Side-chain edits at the interface of a minibinder with thioredoxin

The binder covered a surface of a Terrabacteria-group thioredoxin made up of a short helix and several neighboring loops, where hydrophobic side chains lay among polar and charged ones. Every structure described here, and every gain, loss or neutral effect, was estimated by computation and not measured.

Target sequence: MNFINSKSDIEELINNNKIVLLYFGSNNCNVCTAMKPKVKEILEEFPKIKSVQIDVEKSLEISASYEIFTIPAILVFIEGKEIIREARYISIQNLREKIDRYYNMIFD

Starting sequence of the 86-residue minibinder: GAENDTPEERIERAEIIEMLLEDFEELAGEFRRLRKEGKKKKASELLRFIHYFFARVTSAPNIELVKALFKEHKEKMKKLLKYINS

This is the structural model for those sequences.
């Protein structure tokens, strides 16, 4: 997942792709370090999803715009609309099941 | 993190984190209000406050530091709320 730190670039990504995943984290976050590989495994299963990561320590305005209060947090946008928001205690299995349903609806 | 905690210390850490998250729900409400009122600078200060204490408390290596950080959070949260509502 590439880093992104421009709100306008995020908005462009969301508006130009059918499914976009935003991962909010920080290098100072032990839970984020453990969680990120699991999210990458999901993304490998769903290759048409575009994904980026946001460093909340470098991008306060982005966190403010998306109301990210705790990390890790995961937002999934489907056809430009925020459909999934996971934070605090993220269940990877639950996230995967939600993504699977929308992915099949969008891509077949 | 929590790798050196006793079982009792793990429970106490989790309780403090839950209290911190409850405080953050209140602060999230204030954040949304400030944004709606166009008070972006105060909203950003509030968000920075939330991020700072979340990162420090959840990454603290021992229960003594967790308790100290939570006490500091409560004291500074009170001052912050007075500031944003003044």
């Amino acid at each position: 997942m590439n880093f992104i730190n421009s709100k306008s670039d995020i908005e462009e990504l969301i508006n130009n792709n059918k499914i976009v995943l935003l991962y909010f984290g920080s290098n100072n976050c032990n839970v984020c370090t453990a969680m990120k590989p699991k999210v990458k495994e999901i993304l490998e299963e769903f290759p048409k999803i575009k994904s980026v990561q946001i460093d909340v320590e470098k991008s306060l305005e982005i966190s403010a715009s998306y109301e990210i209060f705790t990390i890790p947090a995961i937002l999934v946008f489907i056809e430009g609309k925020e459909i999934i928001r996971e934070a605090r205690y993220i269940s990877i299995q639950n996230l995967r099941e939600k993504i699977d349903r929308y992915y099949n609806m969008i891509f077949d | 993190g929590a790798e050196n905690d006793t079982p009792e210390e793990r429970i106490e850490r989790a309780e403090i984190i839950e209290m911190l998250l409850e405080d953050f729900e209140e602060l999230a409400g204030e954040f949304r209000r400030l944004r709606k009122e166009g008070k972006k600078k105060k909203a950003s200060e509030l968000l920075r406050f939330i991020h700072y204490f979340f990162a420090r408390v959840t990454s603290a290596p021992n229960i003594e530091l967790v308790k100290a950080l939570f006490k500091e959070h409560k004291e500074k949260m009170k001052k912050l709320l007075k500031y944003i509502n003044s």

Two binder helices formed the starting interface. Helix 1 ran from target Arg88 and Tyr89 toward Phe69, Glu67 and Ala64, while helix 2 lay against target Leu60, Ser63 and Ala64 and the loop from Ile68 to Ile71. Each design was made from the running best, initially the starting sequence, and compared with it. All edits refer to binder positions.

I50Y, in helix 2, ranked far lower than the start. Binder Ile50 had rested against target Phe69, and with tyrosine in its place the complex could not be modelled reliably. The larger ring may not have fitted beside Phe69, although no dependable structure was available to confirm this.

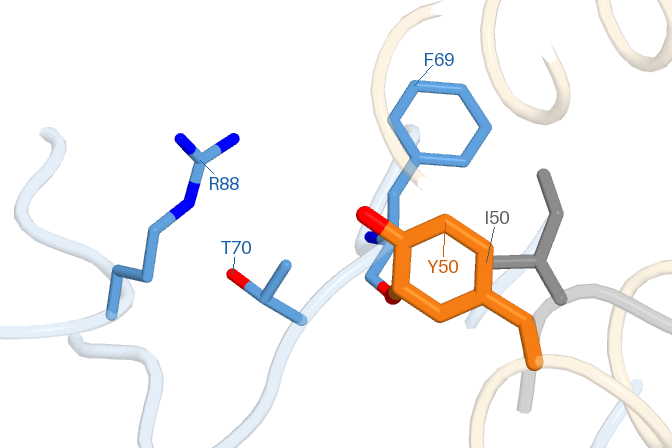
Edit I50Y, with the old side chain in gray, the new one in orange, and target Phe69, Thr70 and Arg88 in blue. These views use one predicted model apiece and draw its polar contacts as dashes; the text counts only contacts that most of the models share.

R32K, in helix 1, was predicted to be deleterious. Binder Arg32 had lain along target Glu67 and formed a salt bridge with it. Lysine touched Glu67 and target Phe69 but made no bridge, a loss that may have mattered in this version of the interface. Keeping the charge did not keep the ion pair.

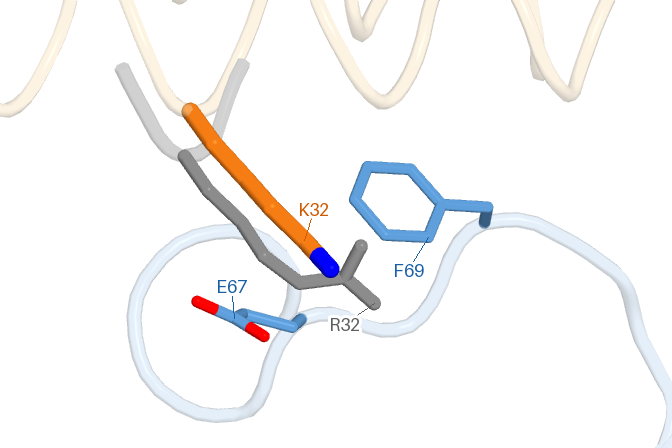
Edit R32K beside target Glu67 and Phe69.

With S59Y, in helix 2, the modelled interaction got weaker. Binder Ser59 had only grazed target Asn28. The tyrosine reached target Val31, but binder Phe54 lost its contact with target Ile71, suggesting that the ring was accommodated at the expense of existing packing.

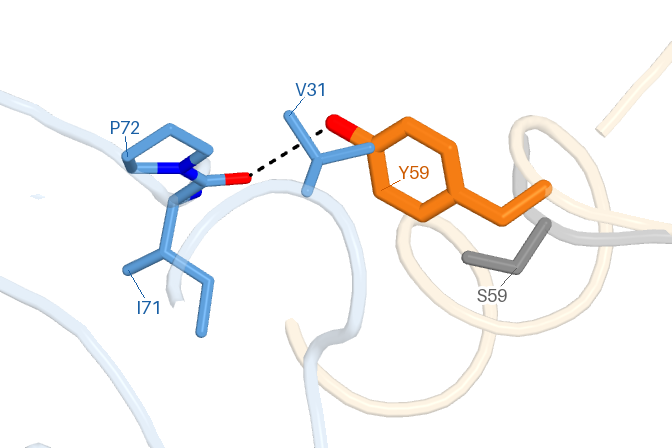
Edit S59Y with target Val31, Ile71 and Pro72, the old binder superimposed on the new pose.

R35M, in helix 1, was computed to be unfavorable. Binder Arg35 had made marginal contact with target Ala64 and Ser65, and methionine made no persistent contact. So small a difference did not explain the result.

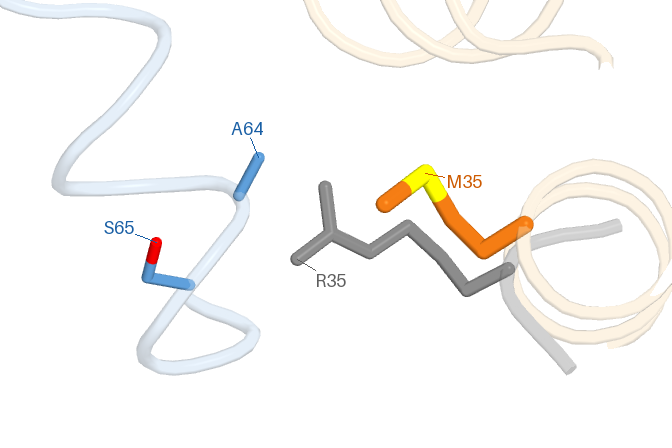
Edit R35M near target Ala64 and Ser65.

L21A, also in helix 1, was predicted to destabilize the complex greatly. Binder Leu21 had lain against target Arg88, and the alanine design had no reliable placement on the target. The interface as it then stood may have depended on the leucine's bulk. The starting sequence remained the running best.

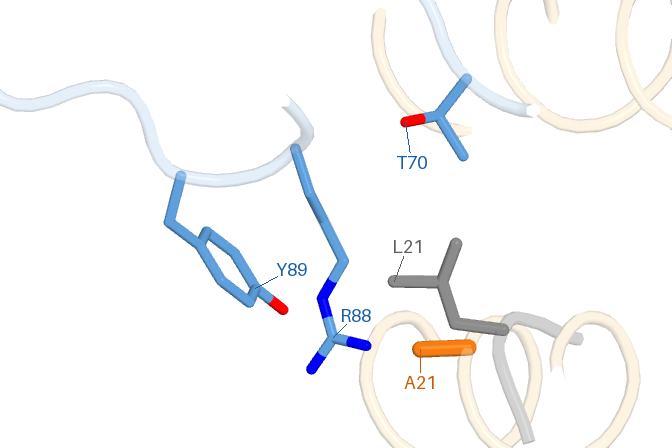
Edit L21A with target Thr70, Arg88 and Tyr89.

A55I, in helix 2, made the modelled interaction much stronger. Binder Ala55 had not engaged the target consistently, whereas isoleucine reached target Asn28, Glu57 and Ile71. The larger, branched side chain probably filled a vacant space between these loops. Elsewhere, binder Arg35 gained a salt bridge to target Glu61, and binder Ser59 a hydrogen bond to the backbone of target Asn30. This design became the running best.

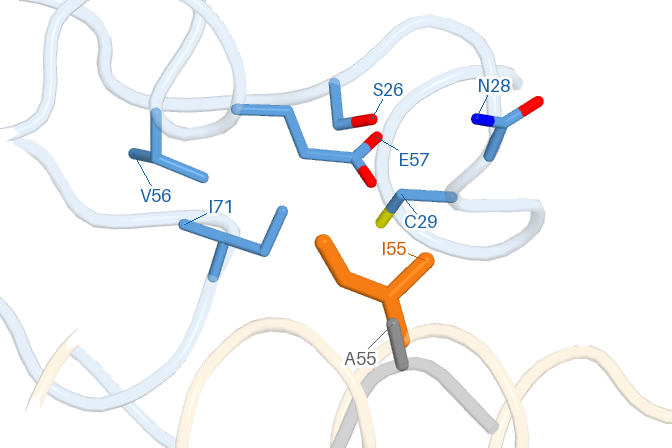
Edit A55I among target Ser26, Asn28, Cys29, Val56, Glu57 and Ile71.

E25Q, in helix 1, was predicted to be neutral. Although binder Glu25 had formed a salt bridge with target Arg88 at the start, it only brushed that residue in the running best. Glutamine had no lasting target contact, but there was apparently little to lose. The edit was not kept.

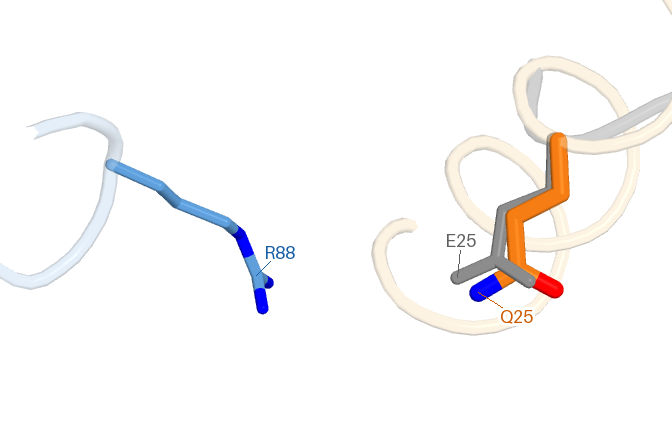
Edit E25Q near target Arg88.

S44L, in helix 2, was predicted to be beneficial. Binder Ser44 had scarcely reached Leu60 and Glu61 on the target helix, and leucine settled against both. Added nonpolar contact with Leu60 and the aliphatic part of Glu61 presumably outweighed the loss of the salt bridge between binder Arg35 and target Glu61. The edit was carried forward with A55I.

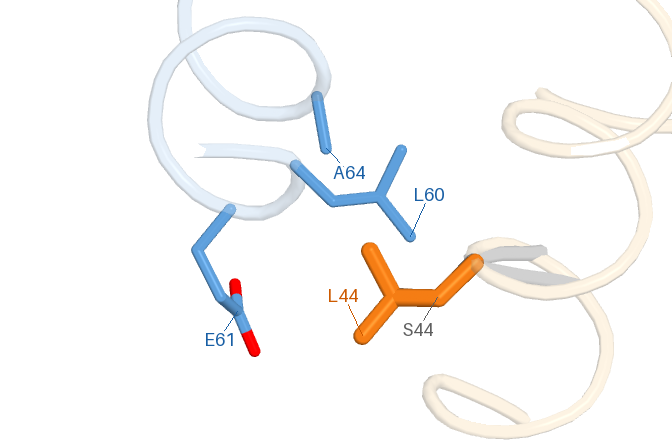
Edit S44L beside target Leu60, Glu61 and Ala64.

F24V, in helix 1, ranked higher than the running best. Binder Phe24 had touched target Thr70 only lightly, and valine made similarly faint contact with target Phe69 and Thr70. These contacts did not account for the gain, though a smaller side chain may have eased crowding near the loop or within the binder. The running best now carried F24V/S44L/A55I.

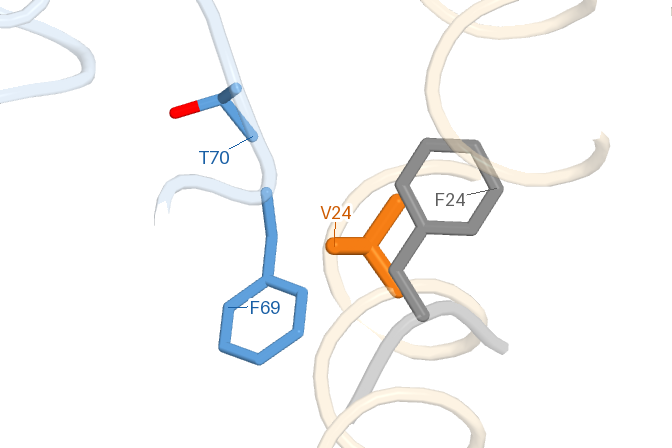
Edit F24V near target Phe69 and Thr70.

A28F, one turn along helix 1, was computed to be highly unfavorable. Binder Ala28 had sat directly against target Phe69. The new ring contacted both Phe69 and target Glu67, while binder Arg32 lost its packing against Glu67. The position probably had too little room to take an aromatic side chain without disturbing its neighbors, and alanine was retained.

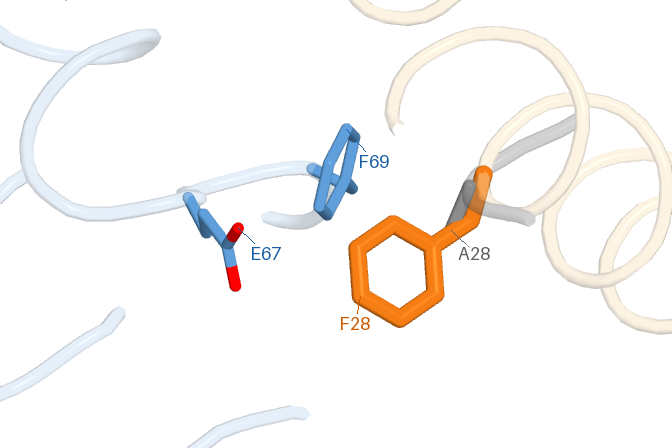
Edit A28F beside target Glu67 and Phe69.

L21A, now made in the F24V/S44L/A55I background, ranked about level with the running best. Alanine still contacted target Arg88, as leucine had. Binder Glu18 gained a salt bridge to Arg88, and binder Phe54 lost contact with target Ile71. The contrast with the large earlier penalty suggested that the intervening edits had together reduced the dependence on binder Leu21. The edit was not adopted.

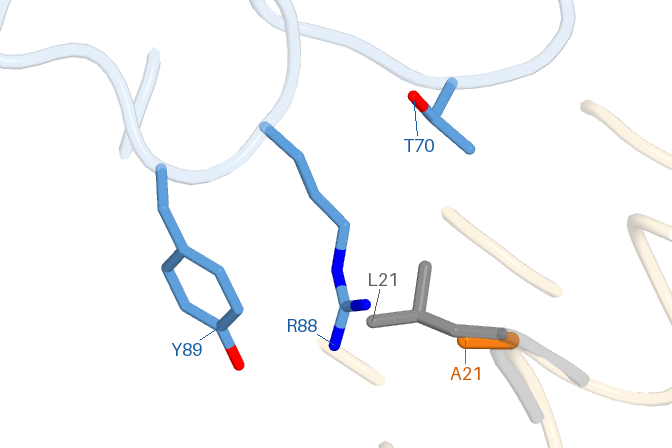
Edit L21A in the later background, with target Thr70, Arg88 and Tyr89.

R35K left the modelled interaction essentially unchanged. In the running best, binder Arg35 donated a hydrogen bond to the backbone of target Ala64, and lysine instead formed a salt bridge with target Glu67. One polar contact may have replaced the other, or neither may have contributed much. Arginine stayed.

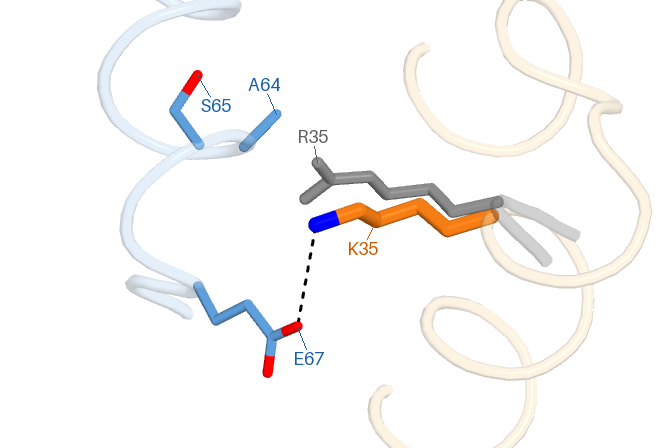
Edit R35K with target Ala64, Ser65 and Glu67.

V24I was computed to be neutral. Isoleucine made fuller contact with target Thr70 than binder Val24 had, and binder Arg32 gained contact with target Phe69, but binder Leu21 parted from target Arg88. The position appeared to accept either branched aliphatic residue, both smaller than the original phenylalanine. Valine was kept.

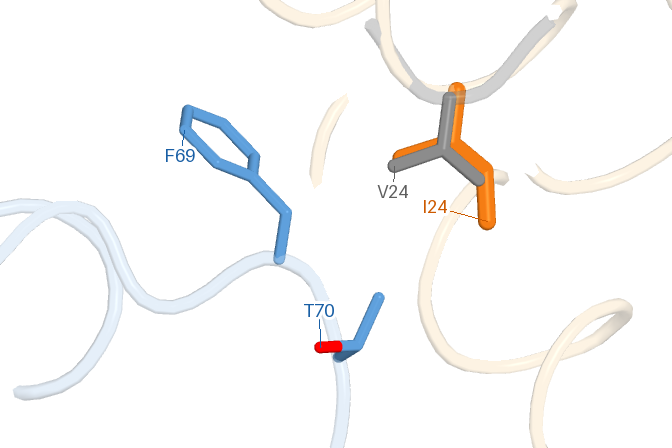
Edit V24I near target Phe69 and Thr70.

F54V, in helix 2, was predicted neither to stabilize nor to destabilize the complex. Binder Phe54 had covered target Thr70 and Ile71, whereas valine reached only Thr70. The ring may have been dispensable because binder Ile55 also lay against Ile71 in the running best, which remained as it was.

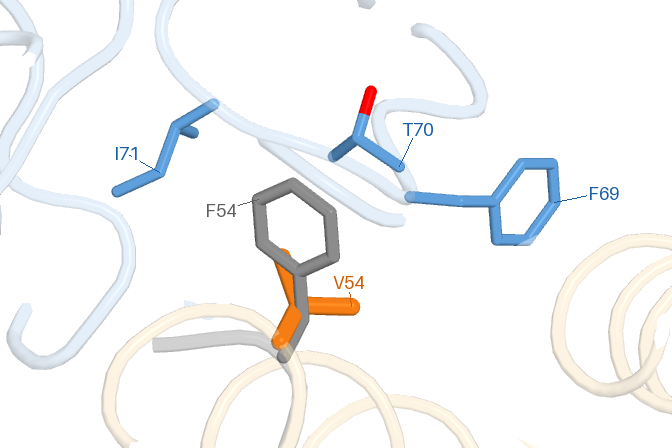
Edit F54V beside target Phe69, Thr70 and Ile71.

R32K, repeated in the F24V/S44L/A55I background, ranked about the same as the running best. As before, lysine touched target Glu67 and Phe69 and lacked the arginine's salt bridge to Glu67. The same local change had been predicted to be deleterious at the start, so the bridge seemed to matter less once other parts of the interface had improved. Arginine was retained.

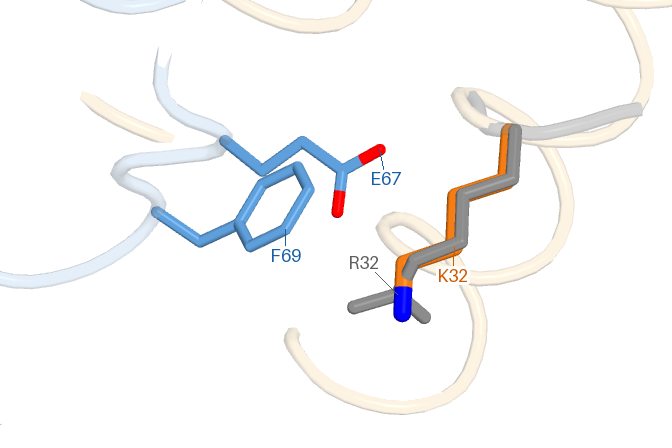
Edit R32K in the later background, with target Glu67 and Phe69.

With R35V, the modelled interaction got neither stronger nor weaker. Valine gave up the hydrogen bond to the backbone of target Ala64 and found no stable partner, and binder Leu21 lost contact with target Arg88. Taken with R35K, this implied that binder position 35 contributed little in this background, although methionine had ranked lower in the starting one. The edit was set aside.

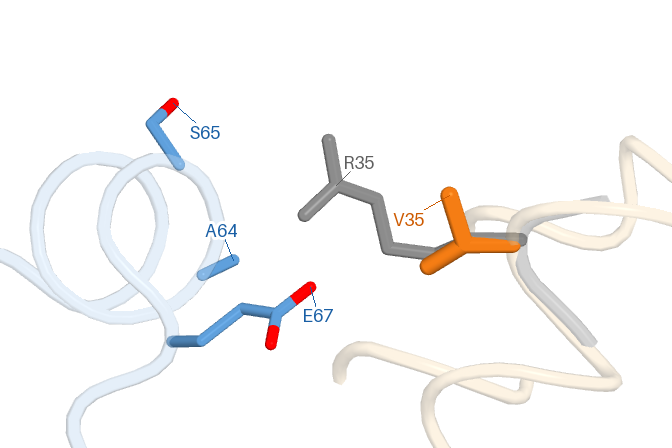
Edit R35V near target Ala64, Ser65 and Glu67.

R48Y, in helix 2, was predicted to be neutral. Binder Arg48 had leaned on target Leu60, and tyrosine did likewise. The aliphatic stem of arginine and the tyrosine ring probably offered the leucine comparable nonpolar surfaces. The running best did not change.

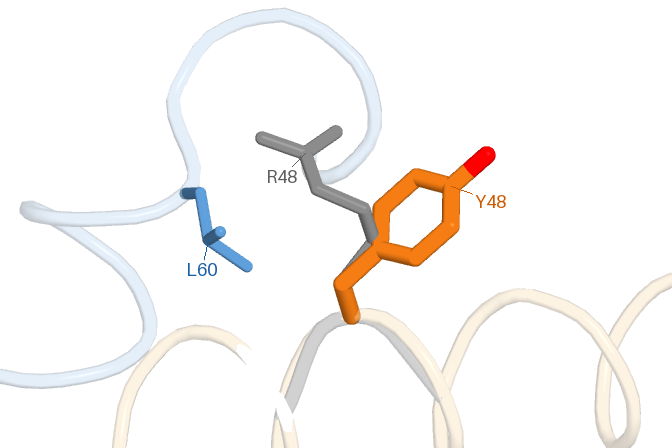
Edit R48Y beside target Leu60.

E18A, in helix 1, had no appreciable computed effect. Binder Glu18 had accepted a hydrogen bond from target Tyr89, and alanine made no sustained contact. Hydrogen bonds at the rim of an interface compete with water, which may explain why this one could be spared. The edit was not carried forward.

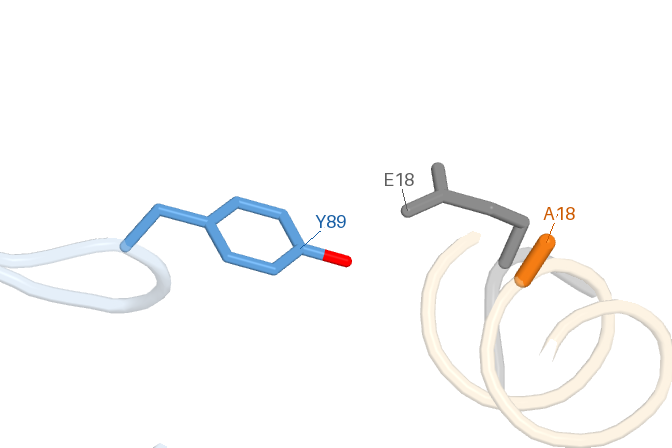
Edit E18A near target Tyr89.

The best design overall was F24V/S44L/A55I, which ranked far higher than the start and had a confidently predicted interface.

Final sequence: GAENDTPEERIERAEIIEMLLEDVEELAGEFRRLRKEGKKKKALELLRFIHYFFIRVTSAPNIELVKALFKEHKEKMKKLLKYINS

In its model, binder Leu44 lay against target Leu60 and Glu61, and binder Ile55 against target Asn28, Cys29, Glu57 and Ile71. Binder Ser59 formed hydrogen bonds with the backbone of target Asn28 and Asn30. Binder Glu25 also formed a salt bridge with target Arg88, as it had at the start.

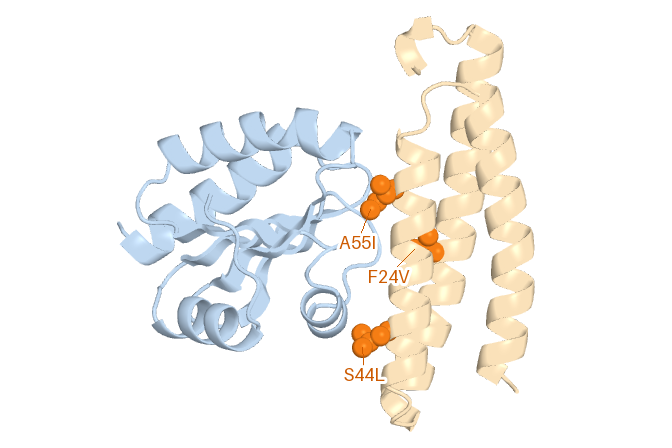
The whole final complex, with the target in pale blue, the binder in pale orange, and the side chains changed by F24V/S44L/A55I as orange spheres.

Overall, the predictions favored a binder that surrounded target Phe69 closely and extended aliphatic packing to either side. Binder Ala28, Phe31, Leu47, Ile50 and His51 formed that center, with His51 also hydrogen-bonded to the backbone of target Ile68. Positions 31, 47 and 51 were never varied, so the evidence for them came from contacts alone. The largest predicted gain came from isoleucine at binder position 55, between the target loops. Leucine at 44, against the target helix, was also favored, as was valine or isoleucine over phenylalanine at 24.

The predictions disfavored aromatic replacements for binder Ala28 and Ile50, next to target Phe69, and for binder Ser59, where a small polar residue suited the target's loop backbone. Binder positions 18, 25, 48 and 54 each tolerated the one edit tried. Binder Leu21, Arg32 and Arg35 were sensitive in the starting design but tolerated edits later, so the predictions favored keeping them wherever the rest of the interface was less well packed.